User: Which surface does this nanobody cover on its target, the regulatory protein RecX from Ignavibacteriota?

Target sequence: MQRITAIEPQKRKGRYNVFLDEEFAFGADKETIFHFGLRKNDELSDEKINEIRDYDEFNLGKKTAFSFLGYKPRTEKELIKKLKEKKISVKNIEKTLKVLKDLKYLDDGQYAKMYLEEKLSRKPAGKRLISMKLAEKGIKKEVIENVMASQYSEEKEKKKAKELLIKYLKKVRAKSDLDKKQKCYRFLLSRGFDYEIVKSVCSIESTD

Starting nanobody: EVQLVESGGGLVQAGGSLRLSCVASGINVSERMMAWYRQPPGNERDWVATIFLGYTFYADSVKGRFTVSRDNAKNTLYLQMNSLEPEDTATYYCWDNRSMIWGQGTLVTVSS

Predicted complex (target, then binder):
Amino acid sequence: MQRITAIEPQKRKGRYNVFLDEEFAFGADKETIFHFGLRKNDELSDEKINEIRDYDEFNLGKKTAFSFLGYKPRTEKELIKKLKEKKISVKNIEKTLKVLKDLKYLDDGQYAKMYLEEKLSRKPAGKRLISMKLAEKGIKKEVIENVMASQYSEEKEKKKAKELLIKYLKKVRAKSDLDKKQKCYRFLLSRGFDYEIVKSVCSIESTD
Amino acid sequence: EVQLVESGGGLVQAGGSLRLSCVASGINVSERMMAWYRQPPGNERDWVATIFLGYTFYADSVKGRFTVSRDNAKNTLYLQMNSLEPEDTATYYCWDNRSMIWGQGTLVTVSS
């Protein structure tokens, strides 16, 4: 058992230094102080001290998450990475994720839909490249597949490949018709379009 | 369903102040994570401030000068902008995080 000998404000508003047996023990925000009713002369077990620190860390986790999401949409993987950078424990990361999911502010499916829509409007890419980019962001395969099935049909992918090819054809320099066809083929493949779509589009679309 | 309508933009001299409003319909501003963004001419849209529950967050470039707030009775989000500088010139948008809906924007021009 250790005794709270002082609770002193830090320079940063809303945070306090808690002293046990005349030595600095831990920092805590105002909500943590209030939640546990911490006062001078209270006696705390080691177990209680750990509970207080864990609760304060959870508050830091929530504040970090709200700030991070308030800047722009994020994936679950990105949020976990941010929380780990702040040294939040695995347990408190999981609690923070649950809070955000319950409030509907963490949804990788919604993120994937938004990402796809933005990519197709700016610089079209094939299903394979976009799926790879979403997987790199930590979105699960089944979520990506569902989003692609509902939002990026084979017909829409073919249309986007044609649009991109038309723009490319205005810029491409080639020695022969065969060289031009090969460059267009490689270009669309590098953009992640399906092989059968590229084959179809390059055999039909020769000019704008 | 969700609509956000910004107002309060205009021309102001450097060092001046403006208060922007965002009237919401189809949502309850008290329950939402909402933000202000701005888009300077010829540039990308930049985050300015966020309000959610009892928390407010600010971009470093506006800390101490801008204050985000809301009036739950009027279902309205505010951005109080003080000590305005020419680099604050932008179209300002409010945004609802959950619906990902933007307002149409309100232009702020700060002359030197």
């Amino acid at each position: 058992m250790q005794r709270i000998t002082a609770i002193e404000p830090q320079k940063r508003k809303g945070r306090y230094n808690v002293f046990l047996d005349e030595e600095f023990a831990f920092g805590a925000d105002k909500e943590t102080i209030f939640h546990f009713g911490l006062r001078k002369n209270d006696e705390l077990s080691d177990e209680k001290i750990n509970e207080i620190r864990d609760y304060d860390e959870f508050n830091l986790g929530k504040k970090t998450a709200f700030s991070f999401l308030g800047y722009k949409p994020r994936t679950e993987k990105e949020l976990i990475k941010k929380l780990k950078e702040k040294k939040i424990s695995v347990k408190n990361i999981e609690k923070t994720l649950k809070v955000l999911k319950d409030l509907k502010y963490l949804d990788d499916g919604q993120y994937a839909k938004m990402y796809l829509e933005e990519k197709l409007s700016r610089k079209p890419a094939g299903k394979r490249l976009i799926s790879m980019k979403l997987a790199e962001k930590g979105i699960k395969k089944e979520v990506i597949e569902n989003v692609m099935a509902s939002q990026y049909s084979e017909e829409k992918e073919k249309k986007k490949a044609k649009e991109l090819l038309i723009k490319y054809l205005k810029k491409v320099r080639a020695k022969s018709d065969l060289d031009k066809k090969q460059k267009c083929y490689r270009f669309l493949l590098s953009r992640g379009f399906d092989y059968e779509i590229v084959k179809s589009v390059c055999s039909i679309e020769s000019t704008d | 369903e969700v609509q956000l309508v910004e107002s309060g933009g205009g021309l102001v001299q450097a060092g001046g102040s403006l208060r922007l409003s965002c009237v919401a319909s189809g949502i309850n501003v008290s329950e939402r994570m909402m933000a202000w963004y701005r888009q300077p001419p010829g540039n990308e849209r930049d985050w300015v401030a966020t309000i959610f529950l009892g928390y407010t967050f600010y971009a470093d470039s506006v800390k101490g000068r801008f204050t985000v707030s809301r009036d739950n009775a009027k279902n309205t989000l505010y951005l109080q902008m003080n000590s305005l500088e020419p680099e604050d010139t932008a179209t300002y948008y409010c945004w609802d995080n959950r619906s990902m809906i933007w307002g149409q924007g309100t232009l702020v021009t700060v002359s030197s």

Reply: It covers a mostly helical patch. RecX Phe66, Leu69 and Tyr105 offer a hydrophobic surface, Gly70 and Tyr71 expose backbone for hydrogen bonding, and Pro73 and Met114 provide another nonpolar spot. The structures are computed, and every verdict on binding is a prediction from a modeled interface, not a measurement. Nanobody numbering is sequential along the chain.

User: What happens with nanobody Arg32 to Phe, in CDR1?

Reply: The result is a poorer predicted binder, so the starting design stays the current lead. Arg32 only grazes RecX Tyr105, and the Phe variant cannot be placed reliably on the target. So faint an original contact does not explain the loss.

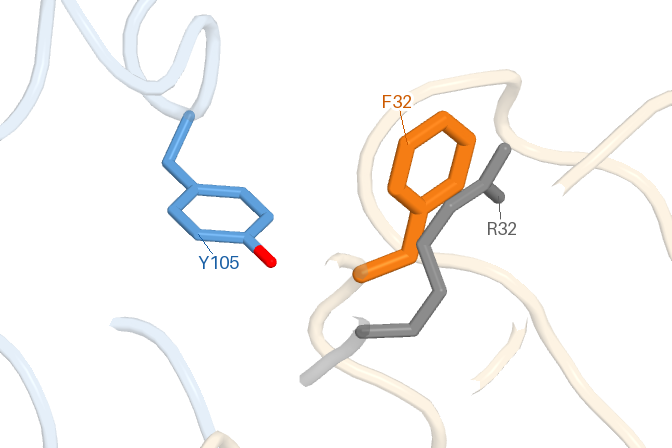
Arg32 to Phe beside RecX Tyr105, with the old side chain in gray, the new one in orange and target residues in blue. Here and below, any dashes link polar atoms that lie close in one sampled model; the text follows the consensus of the predictions, so the two can differ.

User: How about Phe52 to Met in CDR2, together with Trp95 to Phe in CDR3?

Reply: The calculation disfavors the pair, and neither is kept. Phe52 rests against RecX Phe66, Leu103 and Tyr105, while Trp95 lies on the target's Pro73. The variant has no dependable modeled arrangement, so its contacts are unknown, and neither swap can be blamed alone.

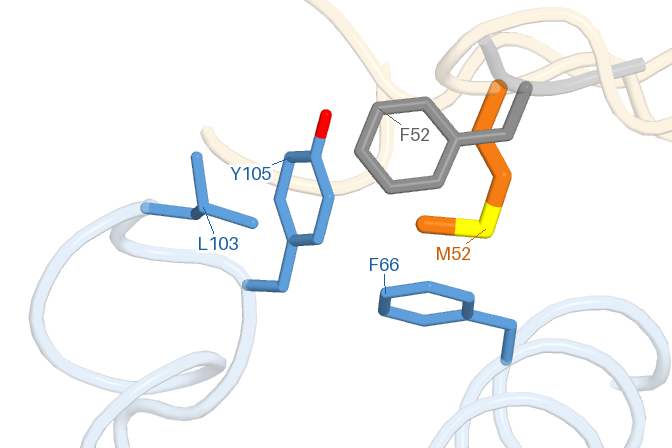
Phe52 to Met, with RecX Phe66, Leu103 and Tyr105.

User: And Thr50 to Glu, in CDR2?

Reply: That is expected to hurt, and the current lead stands. Thr50 sits against RecX Gly70 and hydrogen-bonds to its backbone. With Glu, the binding geometry is uncertain. A longer, charged side chain probably fits poorly so close to the target's main chain.

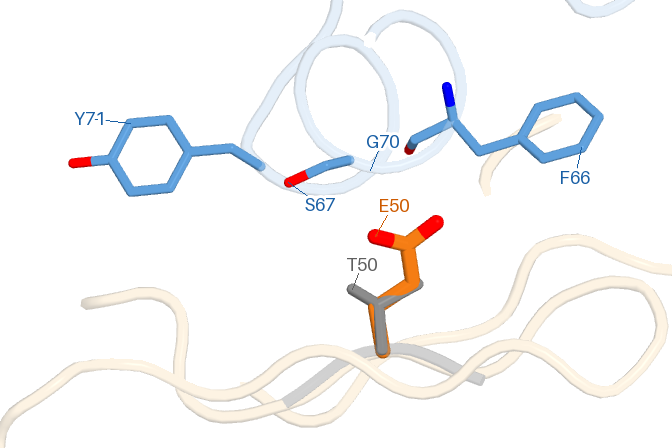
Thr50 to Glu, with RecX Phe66, Ser67, Gly70 and Tyr71.

User: What about Thr56 to Ile in CDR2, plus Met100 to Phe in CDR3?

Reply: This is a far better predicted binder and becomes the current lead. Position 56 makes no lasting target contact with either residue. Met100 lies against RecX Pro73 and Met114, and Phe keeps those partners while adding Gln110. A broad, rigid ring may cover this spot more fully, although the step does not separate the two swaps.

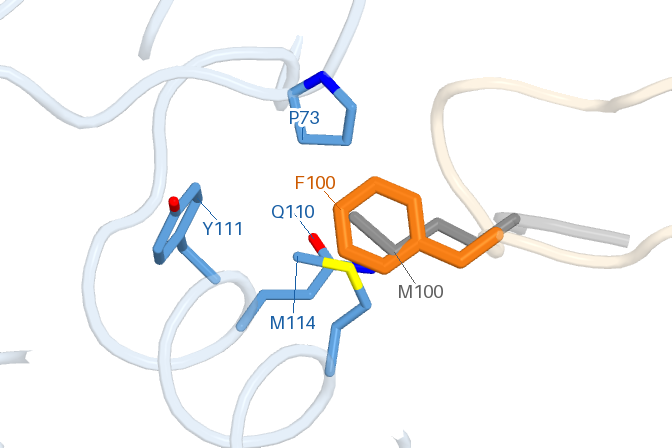
Met100 to Phe, with RecX Pro73, Gln110, Tyr111 and Met114.

User: What does Trp95 to Arg do in CDR3?

Reply: It is computed to be favorable, so Arg95 joins the current lead. Trp was packed against RecX Pro73, whereas Arg only brushes Lys72 and Pro73. Nanobody Asn97 also loses its hydrogen bond to the target's Leu69 backbone and its packing against Tyr105. These thinner contacts do not account for the gain.

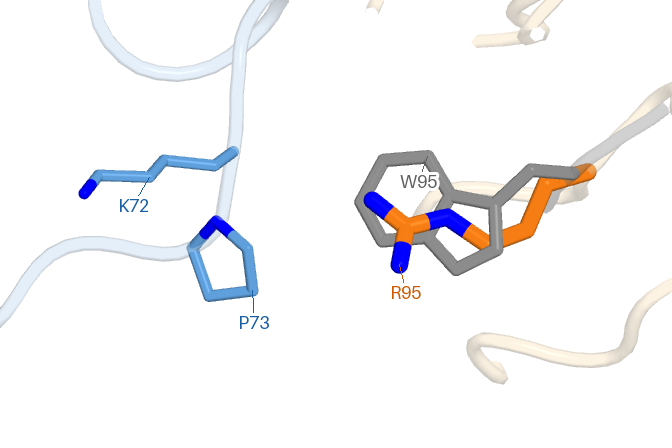
Trp95 to Arg, with RecX Lys72 and Pro73.

User: How does Phe57 to Lys, in CDR2, fare?

Reply: It is predicted to destabilize the complex greatly and is dropped. Phe57 covers RecX Phe66 and Ser67, and Lys trades that for a hydrogen bond to Ser67. Nanobody Trp47 also stops packing against the target's Gly70, as does nanobody Phe52 against the target's Leu103. The polar contact seems a poor substitute for ring packing.

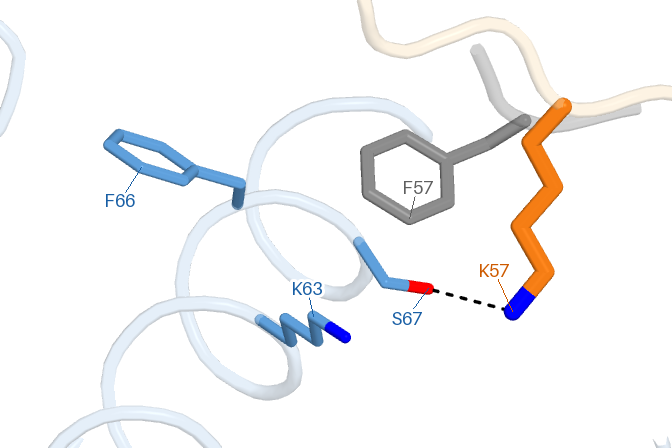
Phe57 to Lys, with RecX Lys63, Phe66 and Ser67.

User: And Phe52 to Met with Tyr55 to Asn, both in CDR2?

Reply: Together they are strongly disfavored by the calculation, leaving the current lead unchanged. Met52 still meets RecX Phe66 and Tyr105, exchanging Leu103 for Leu69. Tyr55 lies against the target's Lys63 and Phe66, but Asn hardly reaches Phe66. RecX Tyr105 also loses its hydrogen bond with the nanobody's Met33 backbone and its packing with nanobody Arg98. Removing the Tyr55 ring is a plausible cause, but it is not isolated.

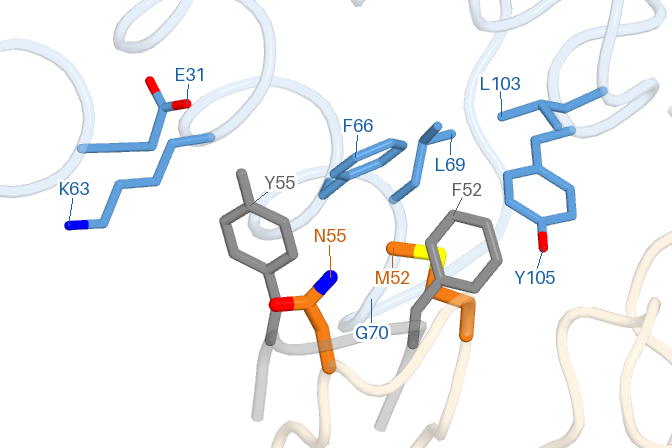
Phe52 to Met and Tyr55 to Asn, with RecX residues including Lys63, Phe66, Leu69, Leu103 and Tyr105.

User: What about Phe52 to Val?

Reply: It is expected to help and is carried into the current lead. Val gives up RecX Leu103 but holds on to Phe66 and Tyr105. Nanobody Met33 now reaches the target's Gly70, and nanobody Leu53 reaches its Phe66. The backbone hydrogen bond to RecX Tyr105 passes from nanobody Met33 to Glu31. A compact hydrophobic residue may let its neighbors settle closer.

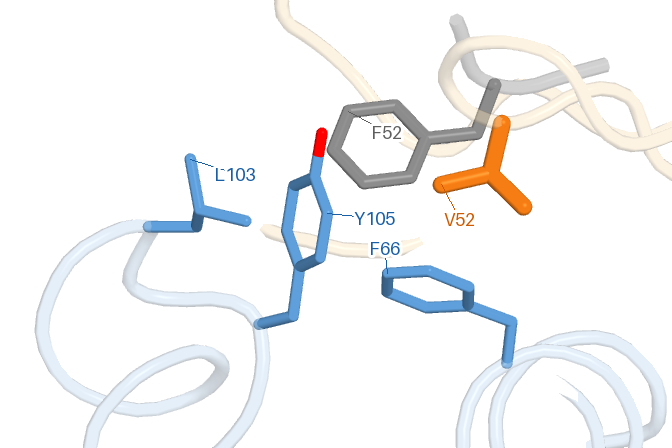
Phe52 to Val, with RecX Phe66, Leu103 and Tyr105.

User: And Phe57 to Val?

Reply: That gives a much poorer predicted binder, so Phe stays. Val touches the same RecX residues that Phe now does: Lys63, Phe66 and Ser67. Elsewhere, nanobody Trp47 gains packing with RecX Ser67, and nanobody Tyr55 gains hydrogen bonds to RecX Asn59 and Lys62. However, nanobody Glu31 and Tyr37 lose their respective hydrogen bonds to the target's Tyr105 and Tyr71, and nanobody Met33 leaves RecX Gly70. The smaller side chain may shift how the whole nanobody sits.

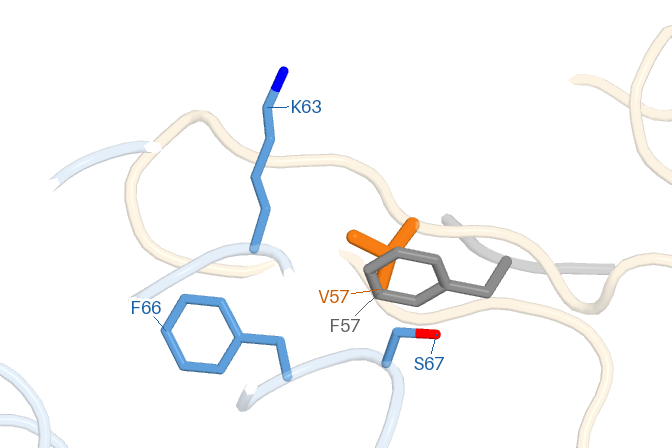
Phe57 to Val, with RecX Lys63, Phe66 and Ser67.

User: What comes of Met33 to Ser, in CDR1?

Reply: It is computed to be highly unfavorable and is not kept. Met33 spans RecX Phe66, Leu69, Gly70 and Tyr105, while the Ser variant yields no trustworthy placement. A short, polar side chain presumably cannot fill that hydrophobic space.

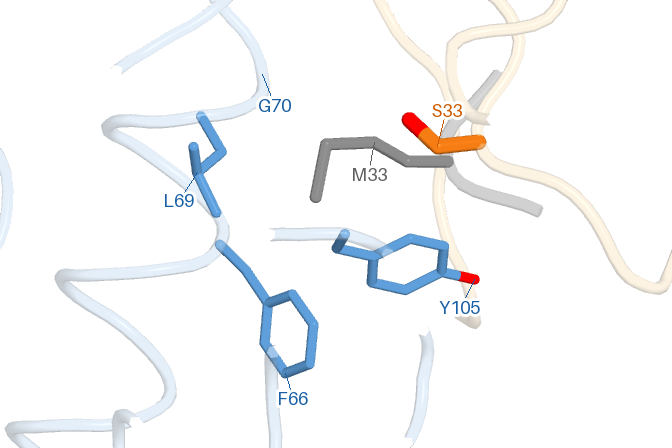
Met33 to Ser, with RecX Phe66, Leu69, Gly70 and Tyr105.

User: How about Leu53 to Asn in CDR2, with Phe100 to Tyr in CDR3?

Reply: This step is predicted to destabilize the complex, so the current lead holds. Asn53 keeps Leu's contact with RecX Phe66, and Tyr100 keeps Phe's with RecX Pro73, Gln110 and Met114. Nanobody Met33, though, comes away from the target's Phe66 and Gly70. Both swaps add polarity against largely nonpolar surfaces, and either could be responsible.

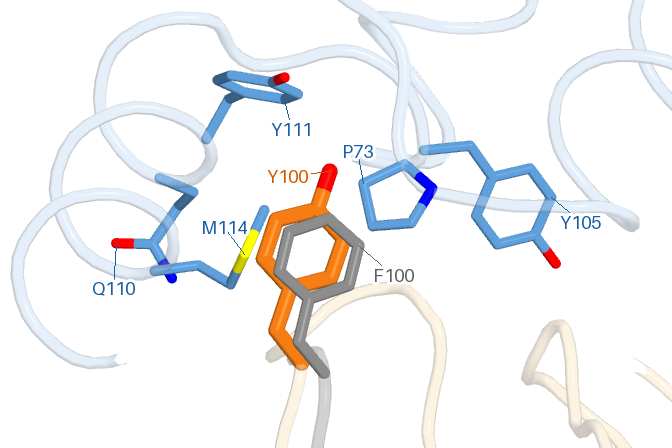
Phe100 to Tyr, with RecX Pro73, Tyr105, Gln110, Tyr111 and Met114.

User: And Val52 to Leu with Phe57 to Gln, in CDR2?

Reply: They are expected to hurt badly, and both are set aside. Like Val, Leu52 contacts RecX Phe66 and Tyr105. Gln57 touches and hydrogen-bonds to RecX Ser67 but abandons Lys63 and Phe66. The neighboring contacts gained with Val52 disappear, and the hydrogen bond to the target's Tyr105 returns to the nanobody's Met33 backbone. Losing the ring fits the other results at position 57, although Leu may contribute.

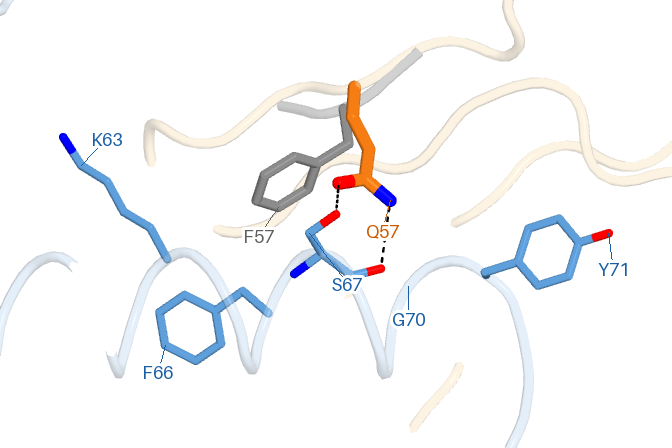
Phe57 to Gln, with RecX Lys63, Phe66, Ser67, Gly70 and Tyr71.

User: What does Ala35 to Pro do in CDR1?

Reply: Predicted binding is about the same, and Ala is retained. Either residue only skims RecX Gly70. Nanobody Leu53 gains contact with the target's Tyr105, and nanobody Asn97, which bonds to the RecX Gly70 backbone in the current lead, switches to that of Leu69. These adjustments appear to have little net effect.

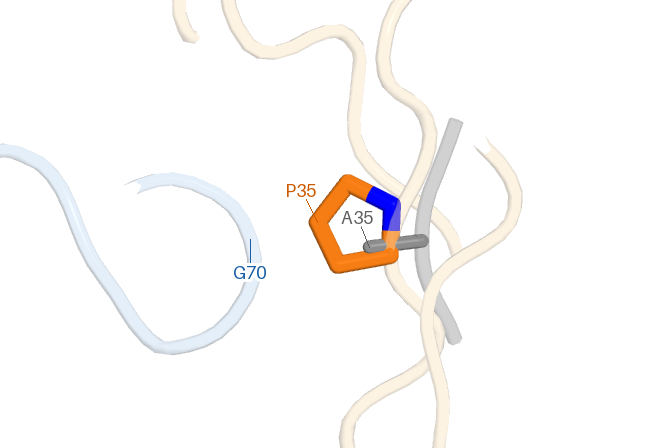
Ala35 to Pro, with RecX Gly70.

User: How does Arg32 to Tyr, in CDR1, fare?

Reply: The calculation disfavors it, so Arg remains. Tyr, like Arg, makes only glancing contact with RecX Tyr105, but neighboring Met33 loses its packing against the target's Phe66 and Gly70. With Phe also disfavored here, an aromatic ring may disturb how the loop lies.

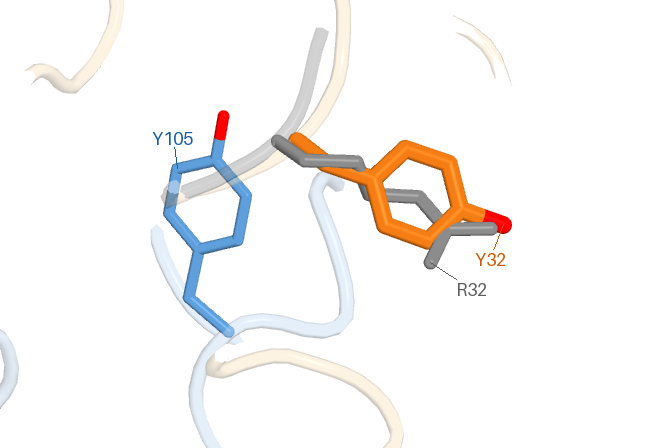
Arg32 to Tyr, with RecX Tyr105.

User: And Met33 to Leu?

Reply: It is computed to be roughly neutral, and the current lead keeps Met. Leu holds RecX Leu69 and Tyr105 while letting go of Phe66 and Gly70. Set beside the Ser result, this suggests that hydrophobic bulk matters more here than Met's exact shape.

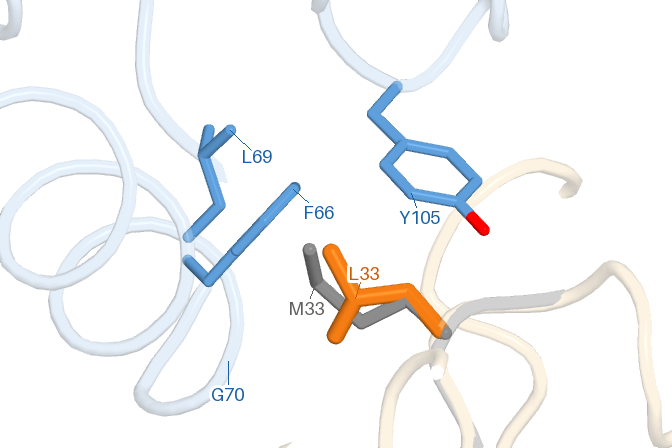
Met33 to Leu, with RecX Phe66, Leu69, Gly70 and Tyr105.

User: What about Leu53 to Ile with Phe100 to Tyr?

Reply: The pair makes a poorer predicted binder and is not adopted. Leu53 rests on RecX Phe66, whereas Ile only grazes Phe66 and Tyr105. Tyr100 keeps Phe's partners, but the target's Gly70 loses its packing with nanobody Met33 and its hydrogen bond with nanobody Asn97. The added hydroxyl may be unwelcome, yet both steps with Tyr100 also alter Leu53, so the cause stays open.

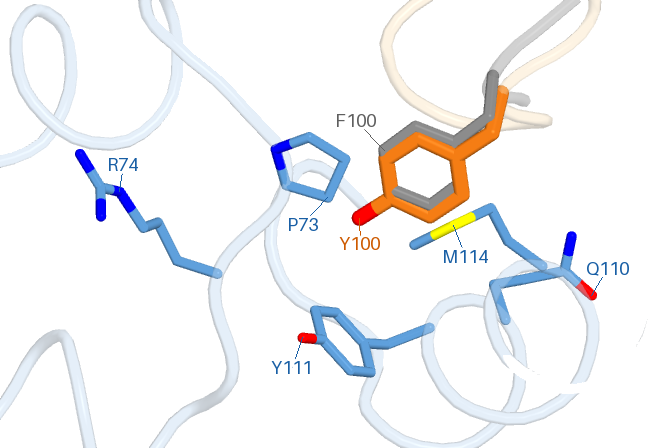
Phe100 to Tyr, with RecX Pro73, Arg74, Gln110, Tyr111 and Met114.

User: Which design comes out best overall?

Reply: The one carrying Phe52 to Val, Thr56 to Ile, Trp95 to Arg and Met100 to Phe: EVQLVESGGGLVQAGGSLRLSCVASGINVSERMMAWYRQPPGNERDWVATIVLGYIFYADSVKGRFTVSRDNAKNTLYLQMNSLEPEDTATYYCRDNRSFIWGQGTLVTVSS

It is a far better predicted binder than the start, with a confidently modeled interface. In this model, nanobody Arg95 forms a salt bridge with RecX Glu118, a possible reason for its earlier unexplained gain.

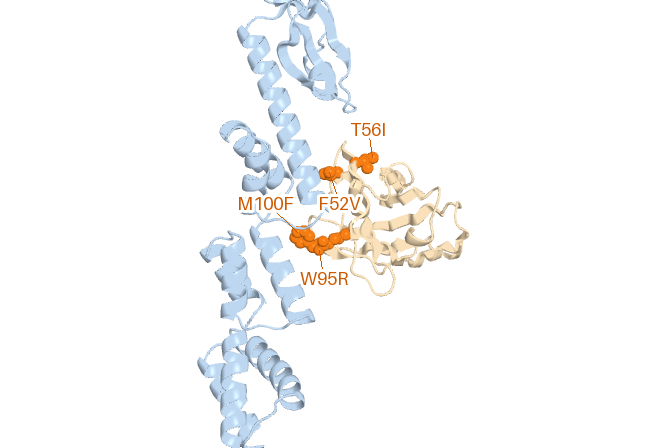
The whole final complex, with RecX in pale blue, the nanobody in pale orange and side chains that differ from the start as orange spheres.

User: So what does this target want from a binder?

Reply: The predictions favor hydrophobic cover around RecX Phe66 and Tyr105. On the nanobody, that means Met or Leu at 33, a compact Val at 52 and the Phe ring at 57, probably supported by Leu53 and Tyr55. They also favor Arg at 95, within reach of the target's Glu118, and probably Phe at 100, over its Pro73 and Met114. Nanobody Tyr37, Trp47, Thr50 and Asn97 supply hydrogen bonds to the RecX backbone at Gly70 and Tyr71, and nanobody Arg98 does so at RecX Leu103.

They argue against Ser at 33, Glu at 50, aromatic residues at 32, and smaller or polar replacements at 57. Asn55 and Tyr100 in the nanobody also look risky, though the evidence against them comes only from paired swaps.